# Design review: a minibinder against a Flavobacteriia DUF1905 protein

The target is a DUF1905 domain-containing protein from Flavobacteriia.

Target sequence: MKDKQIYDFSAVIERLDGDWAWDFVEVPPSIVEEIRTKKWKRLCVALEELTAHSCALLPLSEGRRGIMISQARQKELGIFLGAWIHLRVWEDQSKYGMPVPKELQELFEFDPAIEAAFEKLLPGRRRNYLHHIASAKTEATRTKRVLKLLKDLGIESVG

Starting binder sequence: SLEAREEAKNRFFRILNRAQNREARRKGARTMEEGWEPTDVRLYYKYKRTMEERFRQKKREAAQ

All structures and binding effects described here are computed predictions, and none has been measured in a laboratory.

## Round 1: p.Phe12Ser

This mutation replaces an aromatic ring in the binder's first helix with a small polar side chain. The starting design has no reliable placement on the target, so Phe12 has no assignable partners. Predicted affinity following p.Phe12Ser turns out lower. The variant cannot be placed either, leaving no contacts to explain the drop.

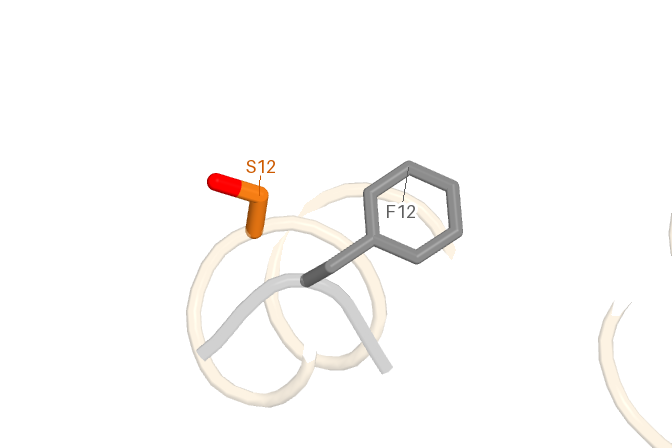
Binder p.Phe12Ser, with the old binder overlaid on the new pose, the old side chain gray and the new one orange; target residues, otherwise blue, are too distant to appear. In every panel, a dashed line is a polar contact in that particular model; only those that persist from model to model count as bonds in the text.

## Round 2: p.Ile15Leu

Binder Ile15, also in the first helix and without defined partners, becomes its isomer leucine. The computed verdict on this change is destabilizing for binding. Leucine generally suits helices, but the pose remains uncertain and offers no explanation.

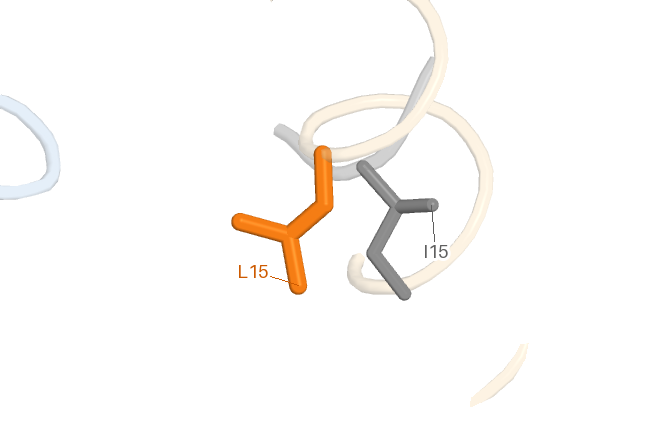
Binder p.Ile15Leu, with the old binder overlaid on the new pose and no target residue near enough to draw.

## Round 3: p.Leu43Ile

The opposite exchange is made at Leu43 in the binder's second helix, whose contacts are likewise unknown. The mutant is expected to bind less avidly than the running best, which remains the starting design. Branching near the backbone may cost some helix stability, though there is no dependable complex to inspect.

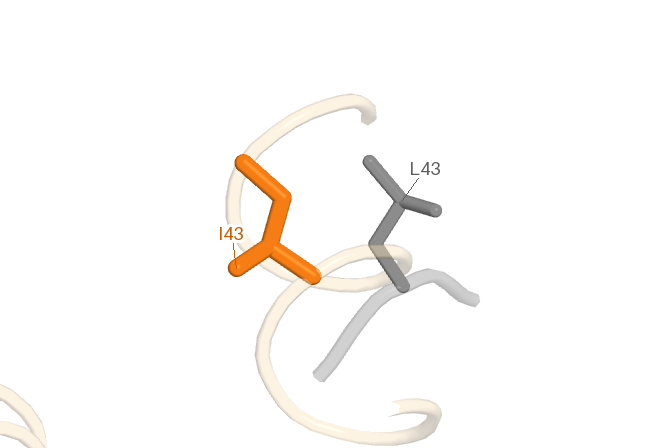
Binder p.Leu43Ile, with the old binder overlaid on the new pose and no target residue within range.

## Round 4: p.Trp36Val, p.Leu43Ala and p.Lys58Arg

Trp36 in the binder's loop and Leu43 both shrink, while Lys58, late in the second helix, keeps its positive charge as arginine. None has established partners. After these mutations, the binder is predicted to bind more loosely. Its placement is still unresolved, and the loss cannot be assigned to any one change.

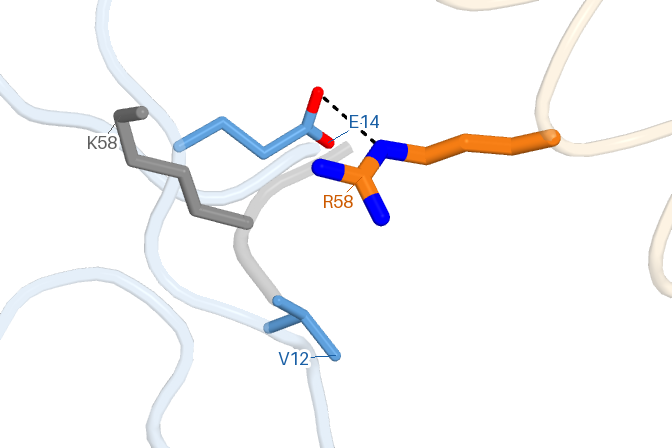
Binder p.Lys58Arg near target Val12 and Glu14, with the old binder overlaid on the new pose.

## Round 5: p.Lys58Met

Binder Lys58, still without defined contacts, becomes methionine, which keeps a long, flexible side chain but has no charge. The predicted verdict for this variant is a greatly improved binder, and it becomes the running best.

The complex now has a well-defined pose, with Met58 resting against target Phe110 and Asp111. Methionine probably suits the aromatic surface of Phe110 better than a charged group does. Neither lysine nor, in combination, arginine yields such a pose, despite the nearby aspartate.

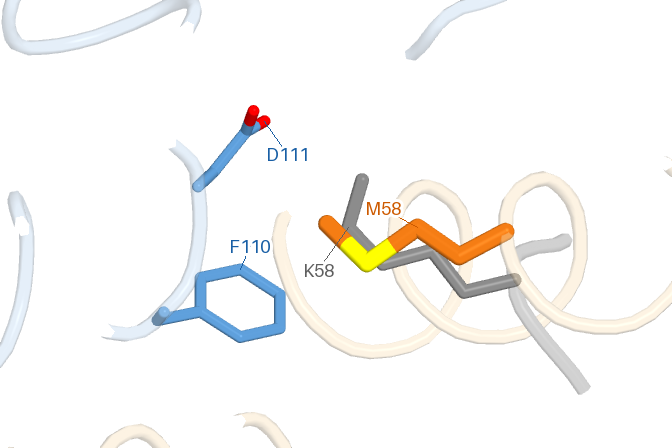
Binder p.Lys58Met beside target Phe110 and Asp111.

## Round 6: p.Arg22Glu, p.Met51Leu and p.Phe55Leu

In the binder's first helix, Arg22 forms a salt bridge with target Glu139. In the second, Met51 touches target Phe110, Ile114 and Leu150, and Phe55 also meets Phe110. With the charge reversed and two leucines installed, modelled binding is better than that of the running best. All three mutations are carried forward.

Leu51 contacts target Leu107 and Phe110, and Leu55 stays against Phe110. Glu22 hydrogen-bonds to the backbone of target Ala140, although it sits near the similarly charged Glu139. The first helix also trades contacts: binder Ile15 gains target Glu139 and Ala19 gains Ala140, while binder Phe12 loses target Leu147 and Leu16 loses Thr143. The leucines may fit around Phe110 more comfortably, but the gain belongs to the set.

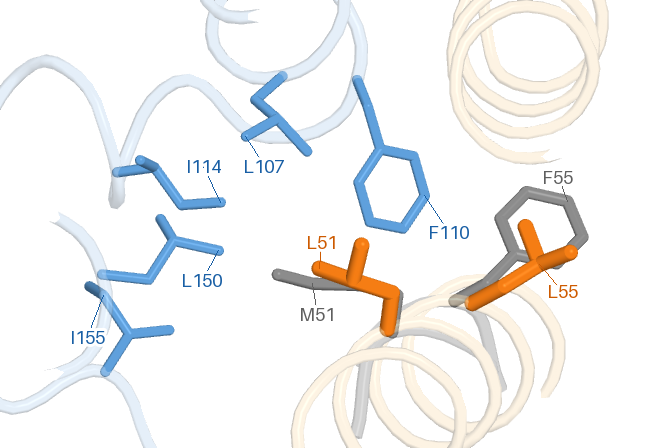
Binder p.Met51Leu and p.Phe55Leu with target Leu107, Phe110, Ile114, Leu150 and Ile155.

## Round 7: p.Glu22Lys, p.Leu51Phe and p.Leu55Met

The same binder positions change again: Glu22, bonded to the backbone of target Ala140, and the two leucines beside target Phe110. Predicted affinity following these mutations turns out lower.

Lys22 restores the salt bridge to target Glu139, Phe51 adds target Ile114, Leu150 and Ile155 to its partners, and Met55 retains Phe110. However, binder Arg18 loses its own bridge to Glu139, and Ile15 loses contact with that residue. These losses may offset the gains; more extensive contact at position 51 does not ensure a better design.

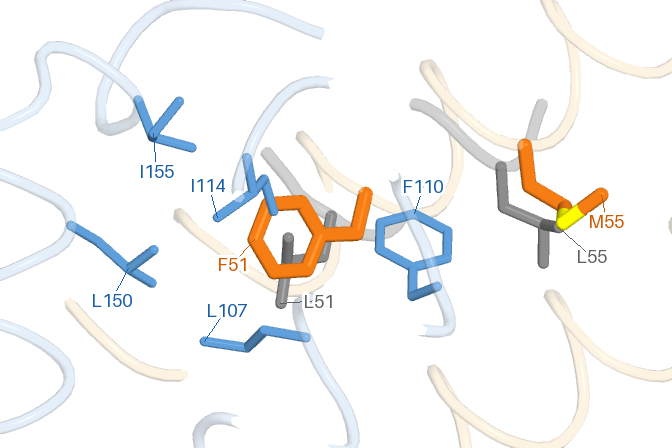
Binder p.Leu51Phe and p.Leu55Met with target Leu107, Phe110, Ile114, Leu150 and Ile155.

## Round 8: p.Trp36Val, p.Thr50Ile and p.Leu51Met

In the running best, binder Trp36 lies against target Lys144, Thr50 in the second helix against Glu156, and Leu51 against Leu107 and Phe110. The computed verdict on the combined change is destabilizing for binding.

Val36 makes no lasting target contact, and Met51 keeps Phe110 but loses Leu107. Ile50 touches target Glu156 and Ser157. Reduced packing at position 36, position 51 or both is a plausible cause.

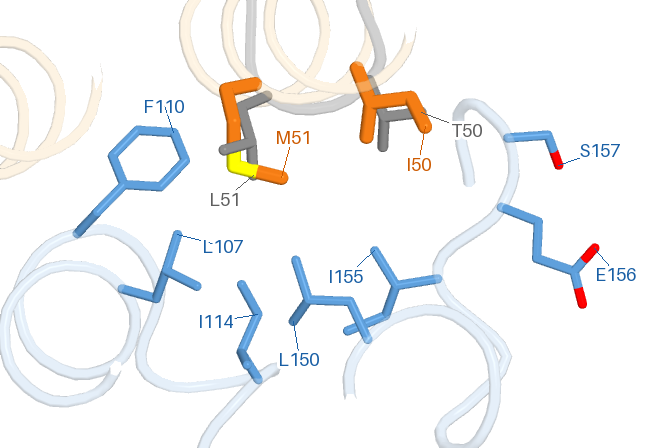
Binder p.Leu51Met and p.Thr50Ile among target residues including Leu107, Phe110, Glu156 and Ser157.

## Round 9: p.Arg11Asn, p.Tyr47Met and p.Arg54Ile

Binder Arg11, in the first helix, forms salt bridges with target Glu106 and Glu109. In the second helix, Tyr47 nestles among target Leu147, Leu150, Lys151 and Ile155, hydrogen-bonding to the backbone of the last three. Binder Arg54 touches target Phe110 and Val158, pairs with Asp111 and bonds to the backbone of Glu156. The triple mutant is expected to bind far less avidly than the running best.

Asn11 still touches Glu106, Met47 keeps much of the tyrosine's packing, and Ile54 meets Phe110, but all those salt bridges and hydrogen bonds disappear. Packing alone apparently cannot replace them, although each mutation's share is unknown.

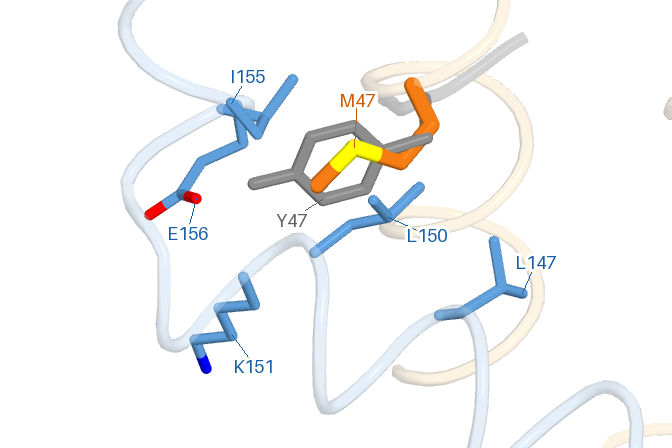
Binder p.Tyr47Met with target Leu147, Leu150, Lys151, Ile155 and Glu156.

## Round 10: p.Ile15Ala, p.Leu16Ala and p.Trp36Val

Three binder side chains are shortened: Ile15, which touches target Glu103 and Glu139; Leu16, which touches Leu147; and Trp36, which touches Lys144. After these mutations, the binder is predicted to bind much more loosely. It no longer has a reliable pose, probably because too much nonpolar surface is removed at once.

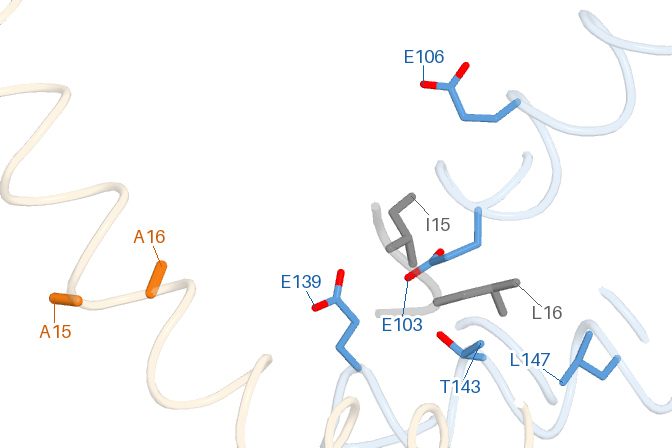
Binder p.Ile15Ala and p.Leu16Ala overlaid on the earlier pose, with target Glu103, Glu106, Glu139, Thr143 and Leu147.

## Round 11: p.Glu7Arg, p.Lys46Glu and p.Thr50Ile

Binder Glu7, early in the first helix, has no consistent partner. In the second helix, Lys46 forms a salt bridge with target Glu156, which Thr50 also touches. The predicted verdict for this variant is a roughly equivalent binder, and it is not adopted.

Arg7 remains unengaged, Glu46 only grazes target Lys151, and Ile50 keeps the Glu156 contact. The lost salt bridge seems dispensable in this combination, perhaps because water competes for those charges.

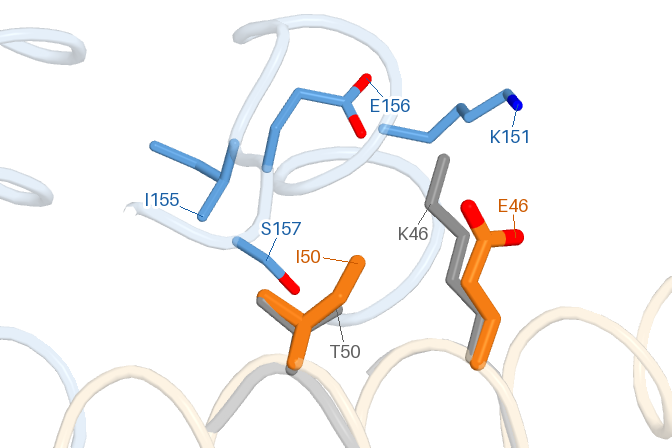
Binder p.Thr50Ile and p.Lys46Glu with target Lys151, Ile155, Glu156 and Ser157.

## Round 12: p.Tyr47Arg

Binder Tyr47 now changes alone, giving up the ring that lies against target Leu147, Leu150, Lys151 and Ile155 and the hydroxyl suited to their backbone. Modelled binding after p.Tyr47Arg is far worse than that of the running best.

The variant cannot be placed with confidence. Arginine can donate hydrogen bonds, but its charge is probably costly among these nonpolar groups. Together with the methionine in round 9, this suggests that the site favors an uncharged ring with a polar tip.

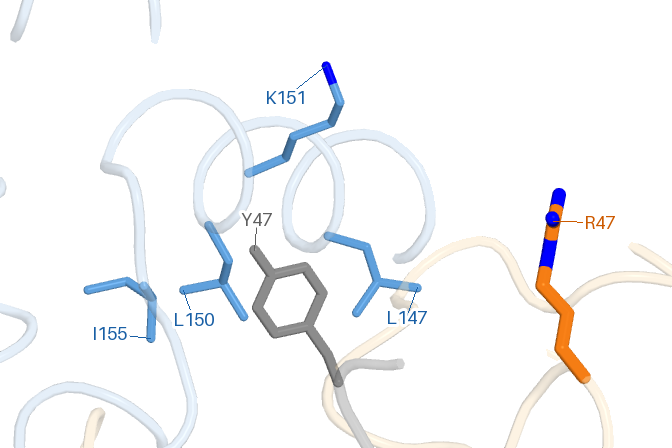
Binder p.Tyr47Arg overlaid on the earlier pose, with target Leu147, Leu150, Lys151 and Ile155.

## Round 13: p.Ile15Ala

This round isolates the shortening of binder Ile15, which spans target Glu103 and Glu139. Predicted affinity following p.Ile15Ala turns out lower.

Ala15 only brushes those glutamates and target Thr143, so a methyl group appears too small for the space. The loss is milder than in round 10, suggesting that p.Leu16Ala, p.Trp36Val or both add to the damage there.

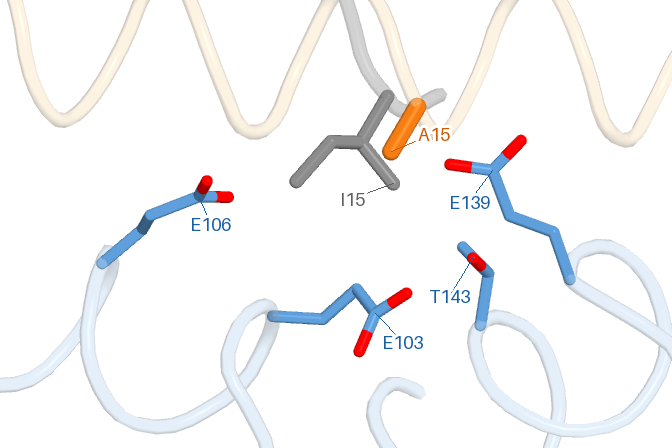
Binder p.Ile15Ala with target Glu103, Glu106, Glu139 and Thr143.

## Round 14: p.Ala19Arg, p.Thr50Asn and p.Gln57Met

Binder Ala19, in the first helix, sits against target Ala140 and Thr143. In the second helix, Thr50 and Gln57 meet target Glu156 and Val158, respectively. The computed verdict on changing all three is strongly destabilizing for binding.

No dependable pose remains. Arginine may be too bulky for the close approach at position 19, but the other mutations cannot be ruled out.

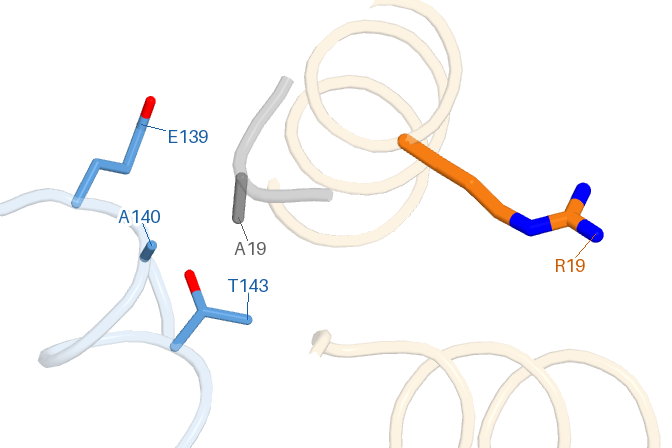
Binder p.Ala19Arg overlaid on the earlier pose, with target Glu139, Ala140 and Thr143.

## Round 15: p.Lys9Leu, p.Phe12Lys and p.Lys46His

In the binder's first helix, Lys9 leans on target Phe110, and Phe12 contacts target Glu103, Leu107 and Val146. Binder Lys46 pairs with target Glu156. This mutant is expected to bind far less avidly than the running best.

Its placement becomes uncertain. Since round 11 tolerates losing the Lys46 bridge, a likelier cause is the charge introduced at position 12 beside Leu107 and Val146, though that mutation is not tested alone.

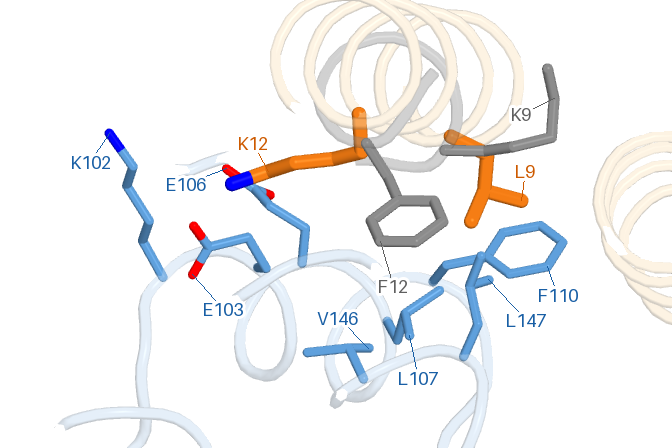
Binder p.Phe12Lys and p.Lys9Leu overlaid on the earlier pose, with target residues including Glu103, Leu107, Phe110 and Val146.

## Round 16: p.Thr50Ile

Binder Thr50, next to target Glu156, becomes isoleucine with no accompanying change. After p.Thr50Ile, the binder is predicted to bind about as before, and threonine is retained.

Ile50 keeps the same partner, so the hydroxyl appears unnecessary. This points to p.Trp36Val, p.Leu51Met or both as the source of the loss in round 8.

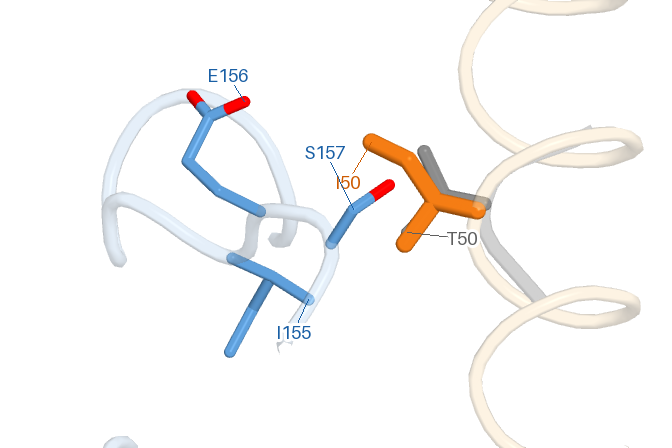
Binder p.Thr50Ile with target Ile155, Glu156 and Ser157.

## Round 17: p.Lys9Arg, p.Glu23Ser and p.Asp40Glu

Binder Lys9 touches target Phe110. Further along the first helix, Glu23 contacts target Ala140 and forms a salt bridge with target Lys144, which Asp40 meets from the binder's second helix. The predicted verdict for this variant is an essentially equivalent binder, leaving the running best in place.

Arg9 keeps Phe110, Ser23 makes only faint contact, and Glu40 gains a salt bridge to Lys144. One bridge may simply substitute for the other.

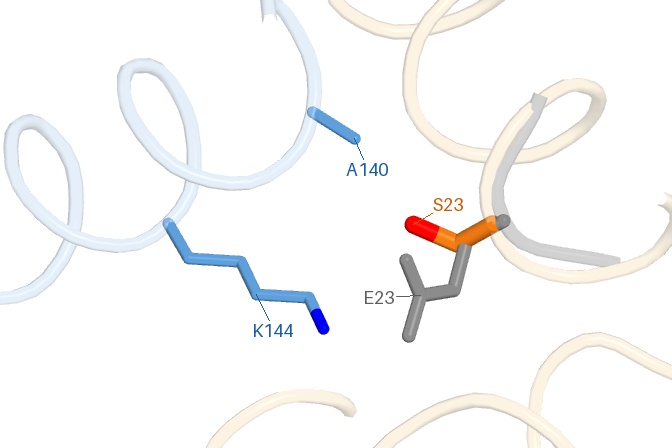
Binder p.Glu23Ser with target Ala140 and Lys144.

## Round 18: p.Thr39Glu

Thr39, near the start of the binder's second helix, has no persistent target contact. Modelled binding after p.Thr39Glu is on par with that of the running best, and the mutation is not kept. Glu39 forms a salt bridge with target Lys151, but the cost of desolvating and ordering two flexible side chains may cancel the benefit.

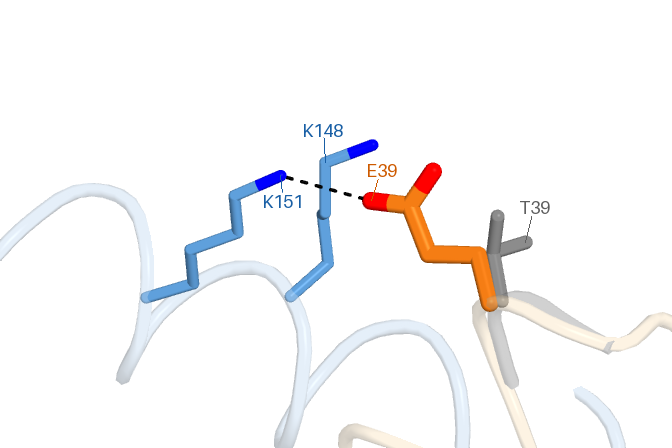
Binder p.Thr39Glu with target Lys148 and Lys151.

## Round 19: p.Ala8Val

Binder Ala8, in the first helix, fits against target Glu109 and Phe110. Predicted affinity following its enlargement to valine turns out lower.

Val8 contacts target Glu106 instead. Binder Arg11 loses its salt bridge to Glu109, and binder Phe12 trades target Glu103 for Thr143 and Leu147. The added bulk probably shifts how the helix sits.

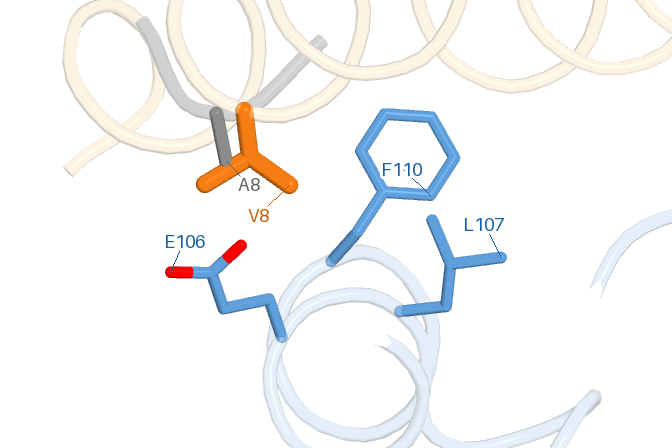
Binder p.Ala8Val with target Glu106, Leu107 and Phe110, the old binder overlaid on the new pose.

## The resulting design: p.Arg22Glu, p.Met51Leu, p.Phe55Leu and p.Lys58Met

The best design overall is the round 6 variant, which includes p.Lys58Met from round 5. It has a confidently modelled interface and is predicted to bind far better than the start.

Final binder sequence: SLEAREEAKNRFFRILNRAQNEEARRKGARTMEEGWEPTDVRLYYKYKRTLEERLRQMKREAAQ

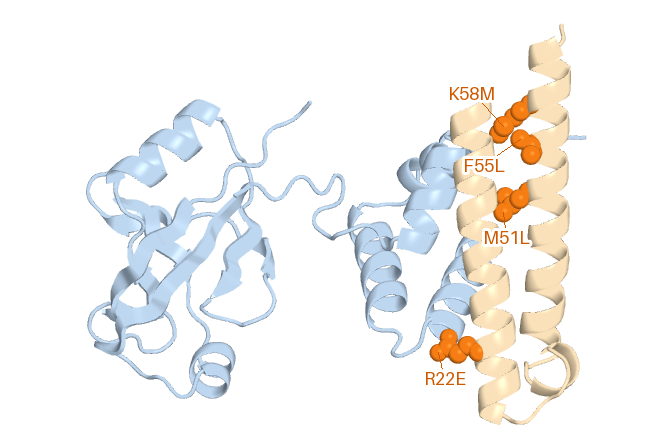
The whole final complex, with the target pale blue, the binder pale orange and side chains that differ from the start as orange spheres.

## What this target wants from a binder

The predictions favor nonpolar packing around target Phe110 and Leu107. Binder Met58 has the clearest support, while Leu51 and Leu55 are supported as a set with Glu22. Binder Phe12 extends this patch toward target Val146, Leu16 covers target Leu147, and position 15 does better with isoleucine than alanine.

They also favor side chains that combine packing with polar bonds. Binder Tyr47 does this beside target Leu150, Lys151 and Ile155. Binder Arg11 and Arg54 appear to do so at target Glu106, Glu109 and Asp111, although neither is tested alone.

The changes to avoid, on these predictions, are charge at binder positions 47 and 58 and probably 12, bulk at Ala8 and possibly Ala19, and trimming several hydrophobic contacts together. Position 50 accepts threonine or isoleucine, while adding, moving or removing salt bridges at positions 23, 39, 40 and 46 leaves predicted binding about the same in the variants that keep a defined pose.